# A nanobody against a TetR-type protein

The target was an HTH tetR-type domain-containing protein from Actinomycetes.

Target sequence: MVRWQPHASERLVVAALELFEERGYENTTVIEIAERAGLTKSTFFRHFPDKREVLFGGGTMTGLLVDGIDAAPAGASPLEAVAHALDVIGREAFTADRREFGARRSAVIAANPELREREALKGLGLTASMIDALKRRGVADLTSRVAAELGALAWKIAYERWSDTNNSDNFGELARRTLTEVQAASALC

Starting nanobody, numbered sequentially along its chain: EVQLLESGGGEVQPGGSLRLSCAASGFTFDGSWMHWYRQAPGKQREWVSTIFTSGDTYYAESVKGRFTISRDNAKNTLYLQMSSLRAEDTAVYYCARTGPLFFFPDVWGQGTLVTVKP

Predicted starting complex, target first:
């Protein structure tokens, strides 16, 4: 038994993505993923609690979002702080060279109800973290919730547009544009 | 052969300092995001810090102001300077990499134990 494999997670994610594309999520087992990766079922569970989690990473994105809100200029409004954090995500993580992986991951998740459910649950956690960060800036509870929900919506729309292979715009620009459009839409009510 | 090897863990008093190192080999180090994660006994592995290819650094709220991540691309080495250590910082610390095709860590080290004495 190999107790330490430094790239096991990489091989498991690649294997899972390939199998989900080939046979669908429901028809793919942890044993098959492990075998495709040249690893064991035991090694899989060392890295992921279950099959759903293989396409969902740790806390890096949440951490960036929270840090970006925290680091926004002192005079920034709640939505400006959120936009600042979305700019960080676009600058550091959702870069042009990662667009193809983003598109493949999105397609697999969109095609599989269980993965859509997991992604939605992760999104609730992201929103909760943004609320907490905004409250640490002194933003009132209701305003924090509204700004965080608008930030989550902007993330979702910007990600869809950014991962579209026909689109060359960067994520941060798409997110800011979405926030502006959402603000304009709310004023018309 | 892709490898991440952490070192520098040990026992330390509250308020003390430690410097962790992670020697990397077998991949393009300066083209990768590099991270520190930690796992306390009985808990889930949690994100600590990331340094991106830009050189920009980001931290979990719990360590901000106390820990400093850095990298030496010439030596293929990642560092974590820890100061003002607390009992809550007791954990196995893991070096991790995110390659150019992913959004999350895809290569992990074995970990190094940090114990902050009560």
């Amino acid at each position: 038994m190999v107790r330490w494999q430094p790239h096991a997670s990489e091989r498991l994610v690649v294997a899972a993505l390939e199998l989900f594309e080939e046979r669908g999520y429901e028809n793919t087992t942890v044993i098959e993923i492990a075998e495709r990766a040249g690893l064991t079922k035991s090694t899989f569970f060392r890295h992921f609690p279950d099959k759903r989690e293989v396409l969902f990473g740790g806390g890096t994105m949440t951490g960036l979002l929270v840090d970006g809100i925290d680091a926004a200029p002192a005079g920034a409004s709640p939505l400006e702080a959120v936009a600042h954090a979305l700019d960080v995500i676009g600058r550091e993580a959702f870069t042009a060279d990662r667009r193809e992986f983003g598109a493949r991951r999105s397609a697999v998740i969109a095609a599989n109800p269980e993965l859509r459910e997991r992604e939605a649950l992760k999104g609730l956690g992201l929103t909760a973290s943004m609320i907490d960060a905004l409250k640490r800036r002194g933003v009132a509870d209701l305003t924090s919730r509204v700004a965080a929900e608008l930030g989550a919506l902007a993330w979702k729309i910007a990600y869809e547009r950014w991962s579209d292979t026909n689109n060359s715009d960067n994520f941060g620009e798409l997110a800011r544009r979405t926030l502006t459009e959402v603000q304009a839409a709310s004023a018309l009510c | 052969e892709v490898q991440l090897l952490e070192s520098g863990g040990g026992e330390v008093q509250p308020g003390g300092s430690l410097r962790l190192s992670c020697a990397a080999s077998g991949f393009t180090f300066d083209g990768s995001w590099m991270h520190w994660y930690r796992q306390a006994p009985g808990k889930q592995r949690e994100w600590v810090s990331t340094i991106f290819t830009s050189g920009d650094t980001y931290y979990a709220e719990s360590v901000k102001g106390r820990f400093t991540i850095s990298r030496d691309n010439a030596k293929n080495t990642l560092y974590l300077q820890m100061s003002s250590l607390r009992a809550e910082d007791t954990a196995v610390y893991y070096c991790a990499r995110t390659g150019p095709l992913f959004f999350f860590p895809d290569v992990w080290g074995q970990g190094t134990l940090v114990t902050v004495k009560p």

All structures and shifts in binding described here came from a computational assessment of predicted interfaces, and none was measured.

## The aromatic stretch of CDR3

The first variant carried F104L in the binder's CDR3, where Phe104 lay against target Val13, Leu55, Gly57 and Phe101. With this change, affinity was predicted to fall steeply. The binder could no longer be placed reliably on the target, so there were no new contacts to read. Leucine is also hydrophobic, which suggested that the site needed the size or flat face of the ring as well.

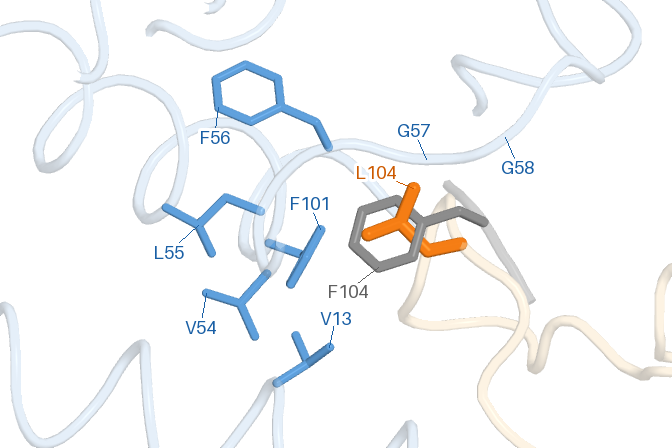
F104L near target Val13, Leu55, Gly57 and Phe101, with the old side chain gray, the new one orange and target residues blue. Here and below, any dashes link polar atoms that lie close in one sampled model; the text counts only contacts that most of the models share.

The next variant combined G26D in CDR1 with F102V in CDR3. Binder Gly26 had no lasting contact with the target, while Phe102 rested on target Glu10, Val13, Val14 and Phe101 and made a backbone hydrogen bond to Arg98. Relative to the running best, still the starting design, the pair seemed to favor complex formation in the model, and both changes were carried forward.

Asp26 found no steady partner. Val102 kept the hydrogen bond and the packing with target Val13 and Phe101. Nearby, binder Phe103 gained target Arg105, and binder Phe104 exchanged Val13 and Phe101 for Phe56 and Arg105, although binder Glu61 lost its salt bridge to target Arg136. A smaller residue at 102 may have let the neighboring rings settle better, but this variant did not separate the two changes.

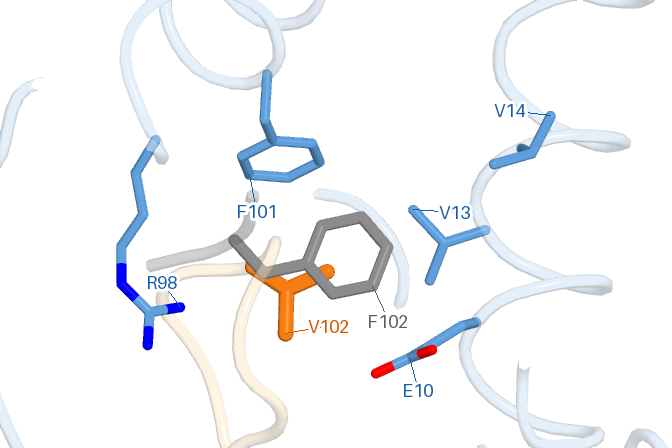
F102V beside target Glu10, Val13, Val14, Arg98 and Phe101.

F104L was then tried on this new background, in which binder Phe104 met target Leu55, Phe56, Gly57 and Arg105. The variant was predicted to bind far worse, and again no dependable arrangement of the complex emerged. The ring appeared to matter with either set of neighbors.

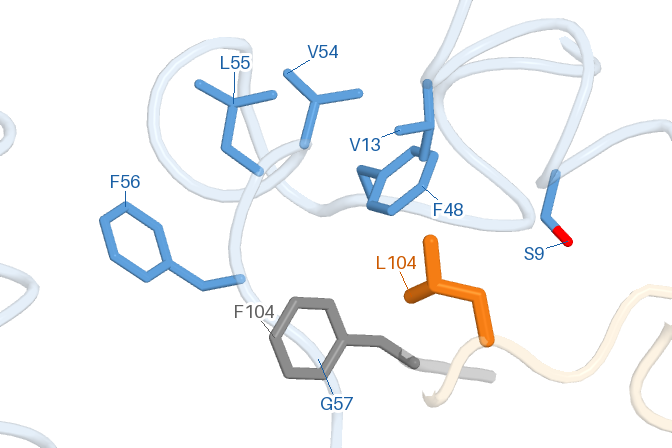
F104L among target Val54, Leu55, Phe56 and Gly57.

F104Q and P105T together replaced the same ring and the adjacent proline, which grazed target Phe48, Gly58 and Thr60. Following these changes, the binder was expected to hold the target much less tightly. Its position became uncertain. A polar amide was probably a poor substitute for the ring, and losing proline may also have relaxed the loop, though their shares could not be told apart.

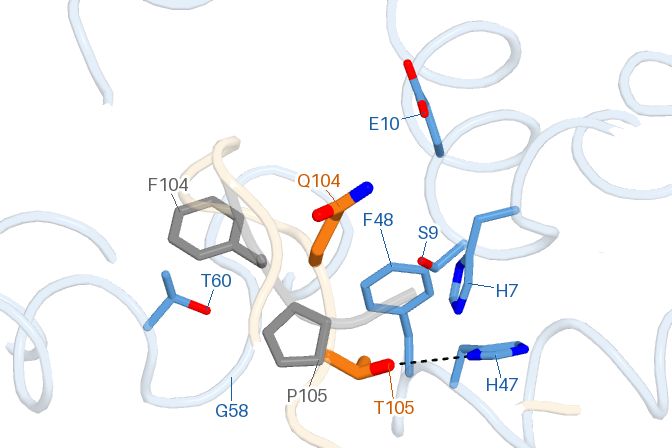
F104Q and P105T with target His47, Phe48, Gly58 and Thr60.

## Across the three loops

The binder was next altered by D26H and H35S in CDR1. Its Asp26 had no stable target contact, whereas His35 packed against target Thr60. The predicted grip was thereby greatly loosened, and no reliable complex was obtained. Shortening His35 was the likelier cause, since serine would leave a gap beside the threonine, but an effect of D26H was not excluded.

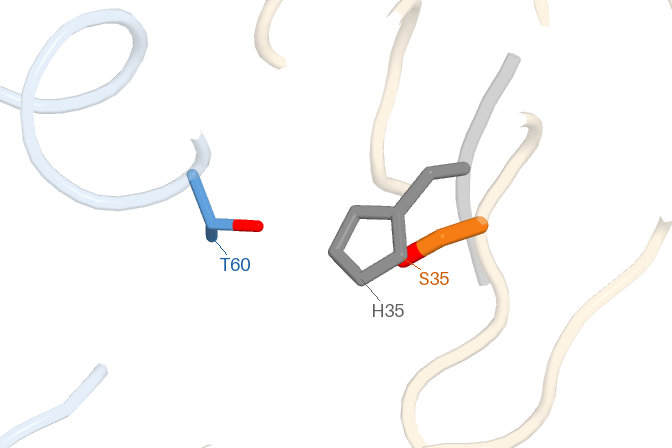
H35S next to target Thr60.

Another variant paired D56Y in CDR2 with P105L in CDR3. Binder Asp56 formed a salt bridge with target Arg91 while lying near the like-charged Glu92, and binder Pro105 brushed target Phe48, Gly58 and Thr60. For this binder, the pair was computed to hinder binding severely. The model settled on no trustworthy placement. Any relief of charge repulsion was presumably outweighed by the loss of the salt bridge, the proline or both.

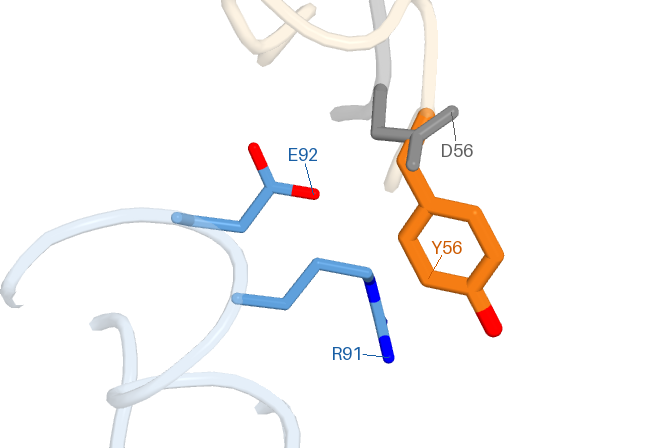
D56Y beside target Arg91 and Glu92.

T28R changed a CDR1 threonine that only skimmed target His7. With arginine there, affinity was predicted to hold roughly steady, and the change was not kept. Arg28 lay against target Trp4, while binder Phe104 lost contact with target Arg105. Arginine often pairs well with an aromatic ring, but this added contact apparently brought little net benefit.

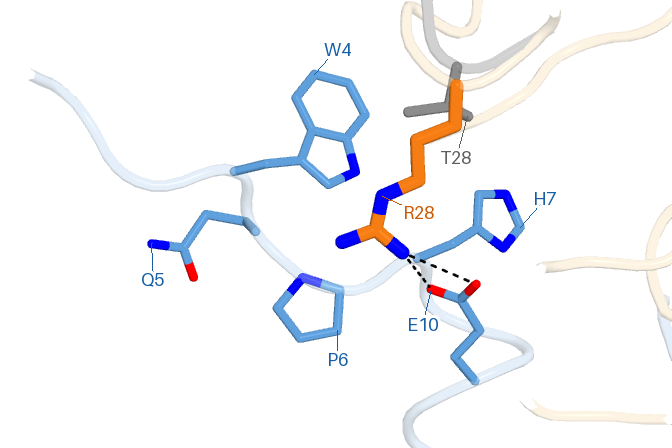
T28R near target Trp4, Pro6 and His7.

P100R and L101D placed charges in CDR3. Binder Pro100 had rested on target Glu10 and made a backbone hydrogen bond to Arg98, while binder Leu101 lightly touched target Asp97, Arg98 and Phe101. Relative to the running best, the changes seemed to disfavor the modelled complex strongly.

Arg100 retained only a glancing contact with target Arg98, and Asp101 sat close to the like-charged target Asp97. Binder Glu61 also came near target Asp70. The missing hydrogen bond and the crowding of negative charges were both plausible costs.

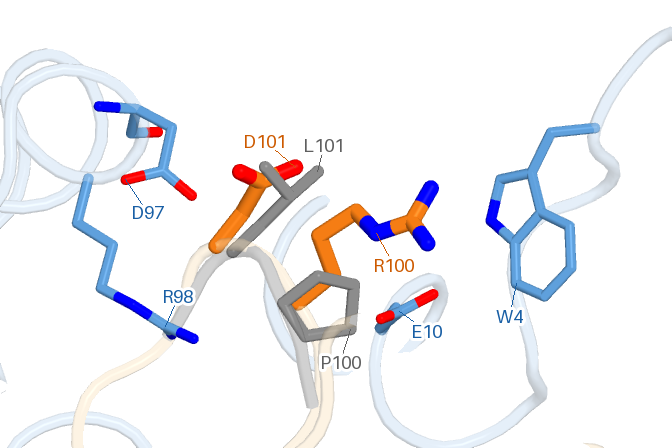
P100R and L101D with target Glu10, Asp97 and Arg98.

L101I and P105A changed two lightly engaged binder residues, the leucine by target Asp97, Arg98 and Phe101 and the proline by target Phe48, Gly58 and Thr60. This variant was predicted to bind worse. Ile101 made only faint contacts, now including target Glu10 and Val14, and Ala105 made none that persisted. Binder Phe104 traded target Arg105 for Phe101, and binder Glu61 again approached target Asp70. Branching near the backbone or the loss of proline's rigidity may have altered the shape of the loop.

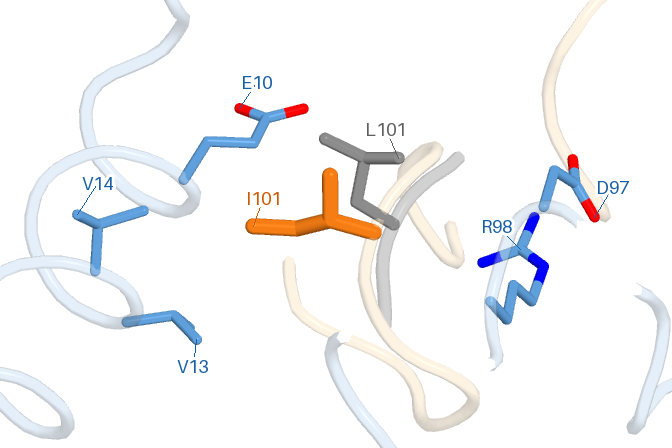
L101I near target Glu10, Val14, Asp97 and Arg98.

## CDR2 and CDR3 against the target helices

Y58H replaced a CDR2 tyrosine that packed against target Leu64, Asp67, Val88 and Glu92 and hydrogen-bonded to Arg91 and Glu92. Following this change, the binder was expected to bind more tightly, and it became the running best.

His58 kept the contact with target Leu64 and formed a hydrogen bond to Asp67. Binder Phe104 gained target Val54 and Phe101 and lost Arg105. The shorter ring may have placed a hydrogen-bond donor well for the aspartate, a fit that could be worth more than tyrosine's wider reach.

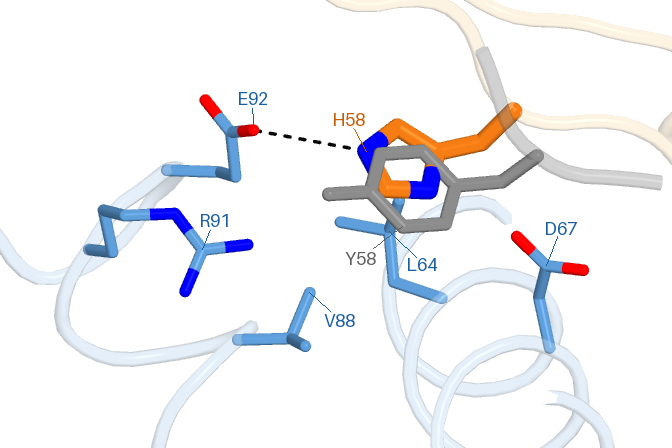
Y58H among target Leu64, Asp67, Val88, Arg91 and Glu92.

The binder was then altered by V102P, at the valine that touched target Val13 and Phe101 and bonded through its backbone to Arg98. Its modelled grip was thereby much weakened.

Pro102 lay against target Ala93 and Arg98 without the hydrogen bond, and the whole binder shifted. Among other rearrangements, binder Glu1 lost a salt bridge to target Arg46, and binder Trp33 and Tyr37 parted from target Met61 and Gly58, respectively. Proline restricts backbone angles and lacks an amide hydrogen, so it probably could not adopt the geometry needed here.

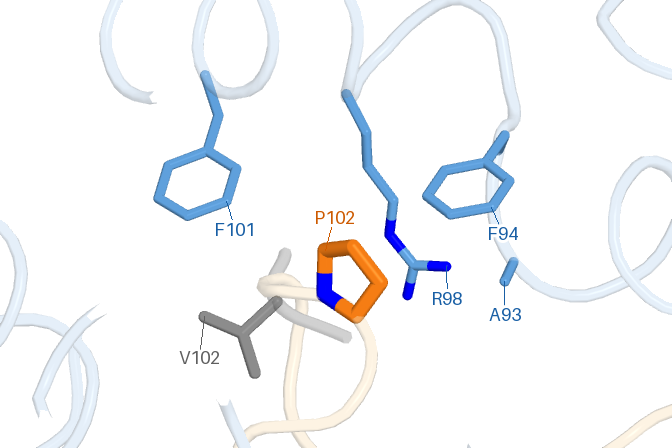
V102P with target Ala93, Phe94, Arg98 and Phe101, the old binder laid onto the new pose.

L101V and F103S came together. Binder Leu101 grazed target Arg98 and Phe101, while binder Phe103 nestled among target Phe94, Arg98, Phe101, Gly102, Arg105, Tyr159 and Trp162. For this binder, the pair was predicted to hinder binding.

Ser103 reached only target Phe101. Val101 gained packing and a backbone hydrogen bond with target Glu10, and new contacts appeared in CDR1 and CDR2. These gains probably failed to repay the emptying of an aromatic pocket, although F103S was not tested alone.

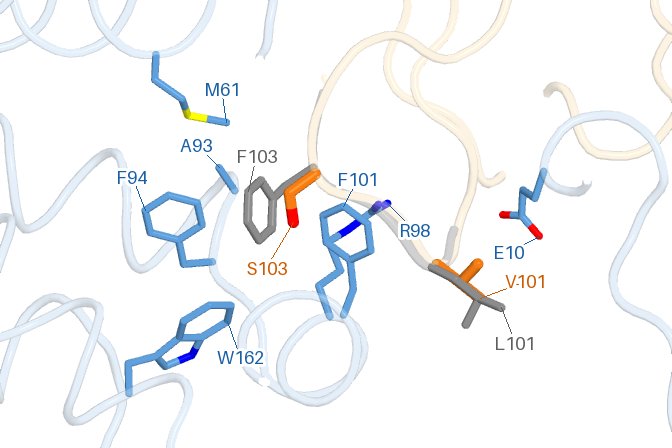
F103S and L101V with target Glu10, Phe94, Arg98, Phe101 and Trp162.

T50S removed a methyl group from a CDR2 residue in slight contact with target Thr60. With serine in its place, affinity was predicted to fall. Ser50 touched Thr60 just as lightly, so the local contact did not explain the result. Binder Trp33 moved from target Met61 to Glu92, and binder Phe104 from target Val54 to Arg105, hinting that the methyl group had supported packing indirectly.

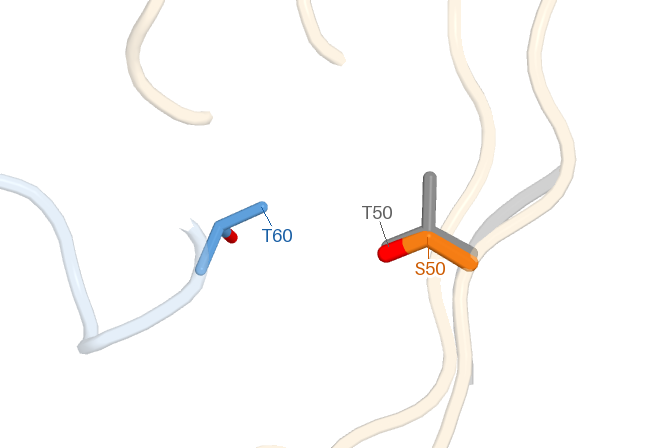
T50S next to target Thr60.

## Along the CDR3 loop

R97Q and P105L changed the two flanks of CDR3. In the running best, Arg97 had no persistent target contact, and Pro105 skimmed target Phe48, Gly58 and Thr60. Relative to that design, the pair seemed to disfavor complex formation heavily in the prediction. No credible placement remained to show why. Every variant lacking Pro105 had fared worse, which was consistent with a structural role, but each had also carried a second change.

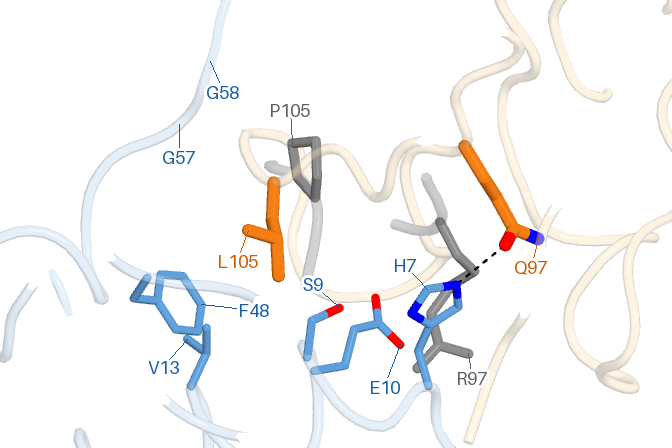
R97Q and P105L near target Ser9, Glu10, Phe48 and Gly58.

V102G removed the side chain that lay against target Val13 and Phe101, at a residue whose backbone bonded to target Arg98. This variant was predicted to bind better, and the change was kept.

Gly102 gave up the packing but preserved the hydrogen bond. Binder Asp106 gained packing and a hydrogen bond with target Ser9, binder Phe104 exchanged target Val54 for Arg105, and binder Trp108 lost its contacts with target His47. Taken with the valine and proline variants, this suggested that position 102 served mainly through its backbone, and that less bulk gave the loop room to settle.

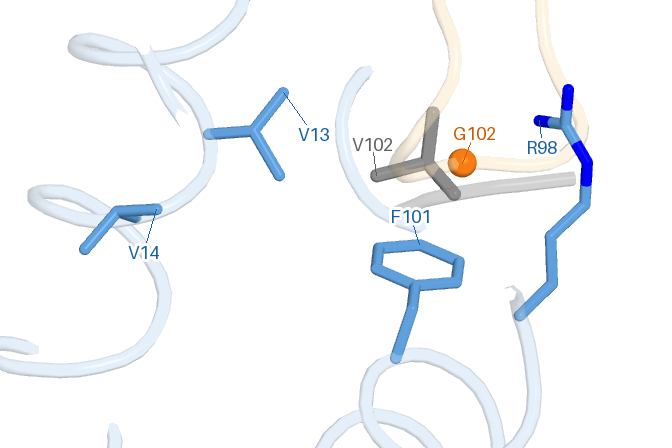
V102G beside target Val13, Val14, Arg98 and Phe101.

## The interface as a whole

The V102G variant was the best overall. It differed from the start by G26D, Y58H and F102G, and was predicted to bind far better, with a confidently modelled interface.

Final nanobody: EVQLLESGGGEVQPGGSLRLSCAASDFTFDGSWMHWYRQAPGKQREWVSTIFTSGDTHYAESVKGRFTISRDNAKNTLYLQMSSLRAEDTAVYYCARTGPLGFFPDVWGQGTLVTVKP

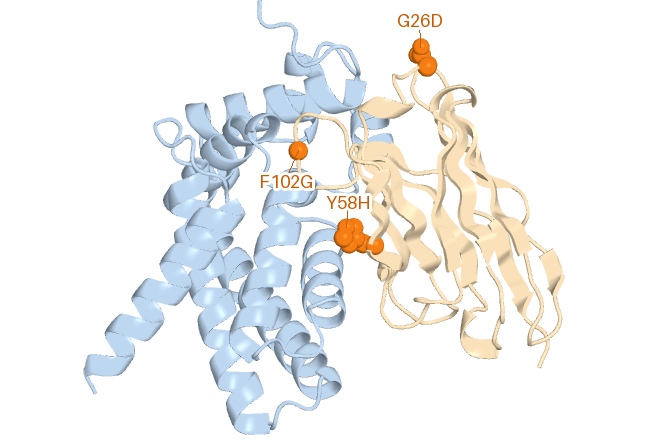
The final complex, with the target pale blue, the binder pale orange and the side chains that differ from the start as orange spheres.

The predictions favored a CDR3 that presented aromatic rings at 103 and 104. Binder Phe103 filled the pocket lined by target Phe94, Phe101, Tyr159 and Trp162, and binder Phe104 covered target Leu55 to Gly57. Ahead of the rings, the backbones of binder Gly99, Pro100 and Gly102 bonded to target Arg98, and a small, flexible residue did best at 102.

Outside CDR3, the favored binder surrounded target Thr60 with His35, Tyr37, Trp47 and Thr50, and laid Trp33 against target Met61, Ala93 and Arg98. Histidine was preferred to tyrosine at 58, where it joined binder Lys64 in engaging target Asp67, while binder Asp56 paired with target Arg91. Binder Asp26 had no demonstrated role of its own.

The predictions argued most directly against leucine at binder position 104, proline at 102 and serine at 50. With less certainty, because the changes came in pairs, they also discouraged shrinking Phe103 or His35, replacing Pro100 or Pro105, giving up the Asp56 salt bridge, and placing an acidic side chain beside target Asp97.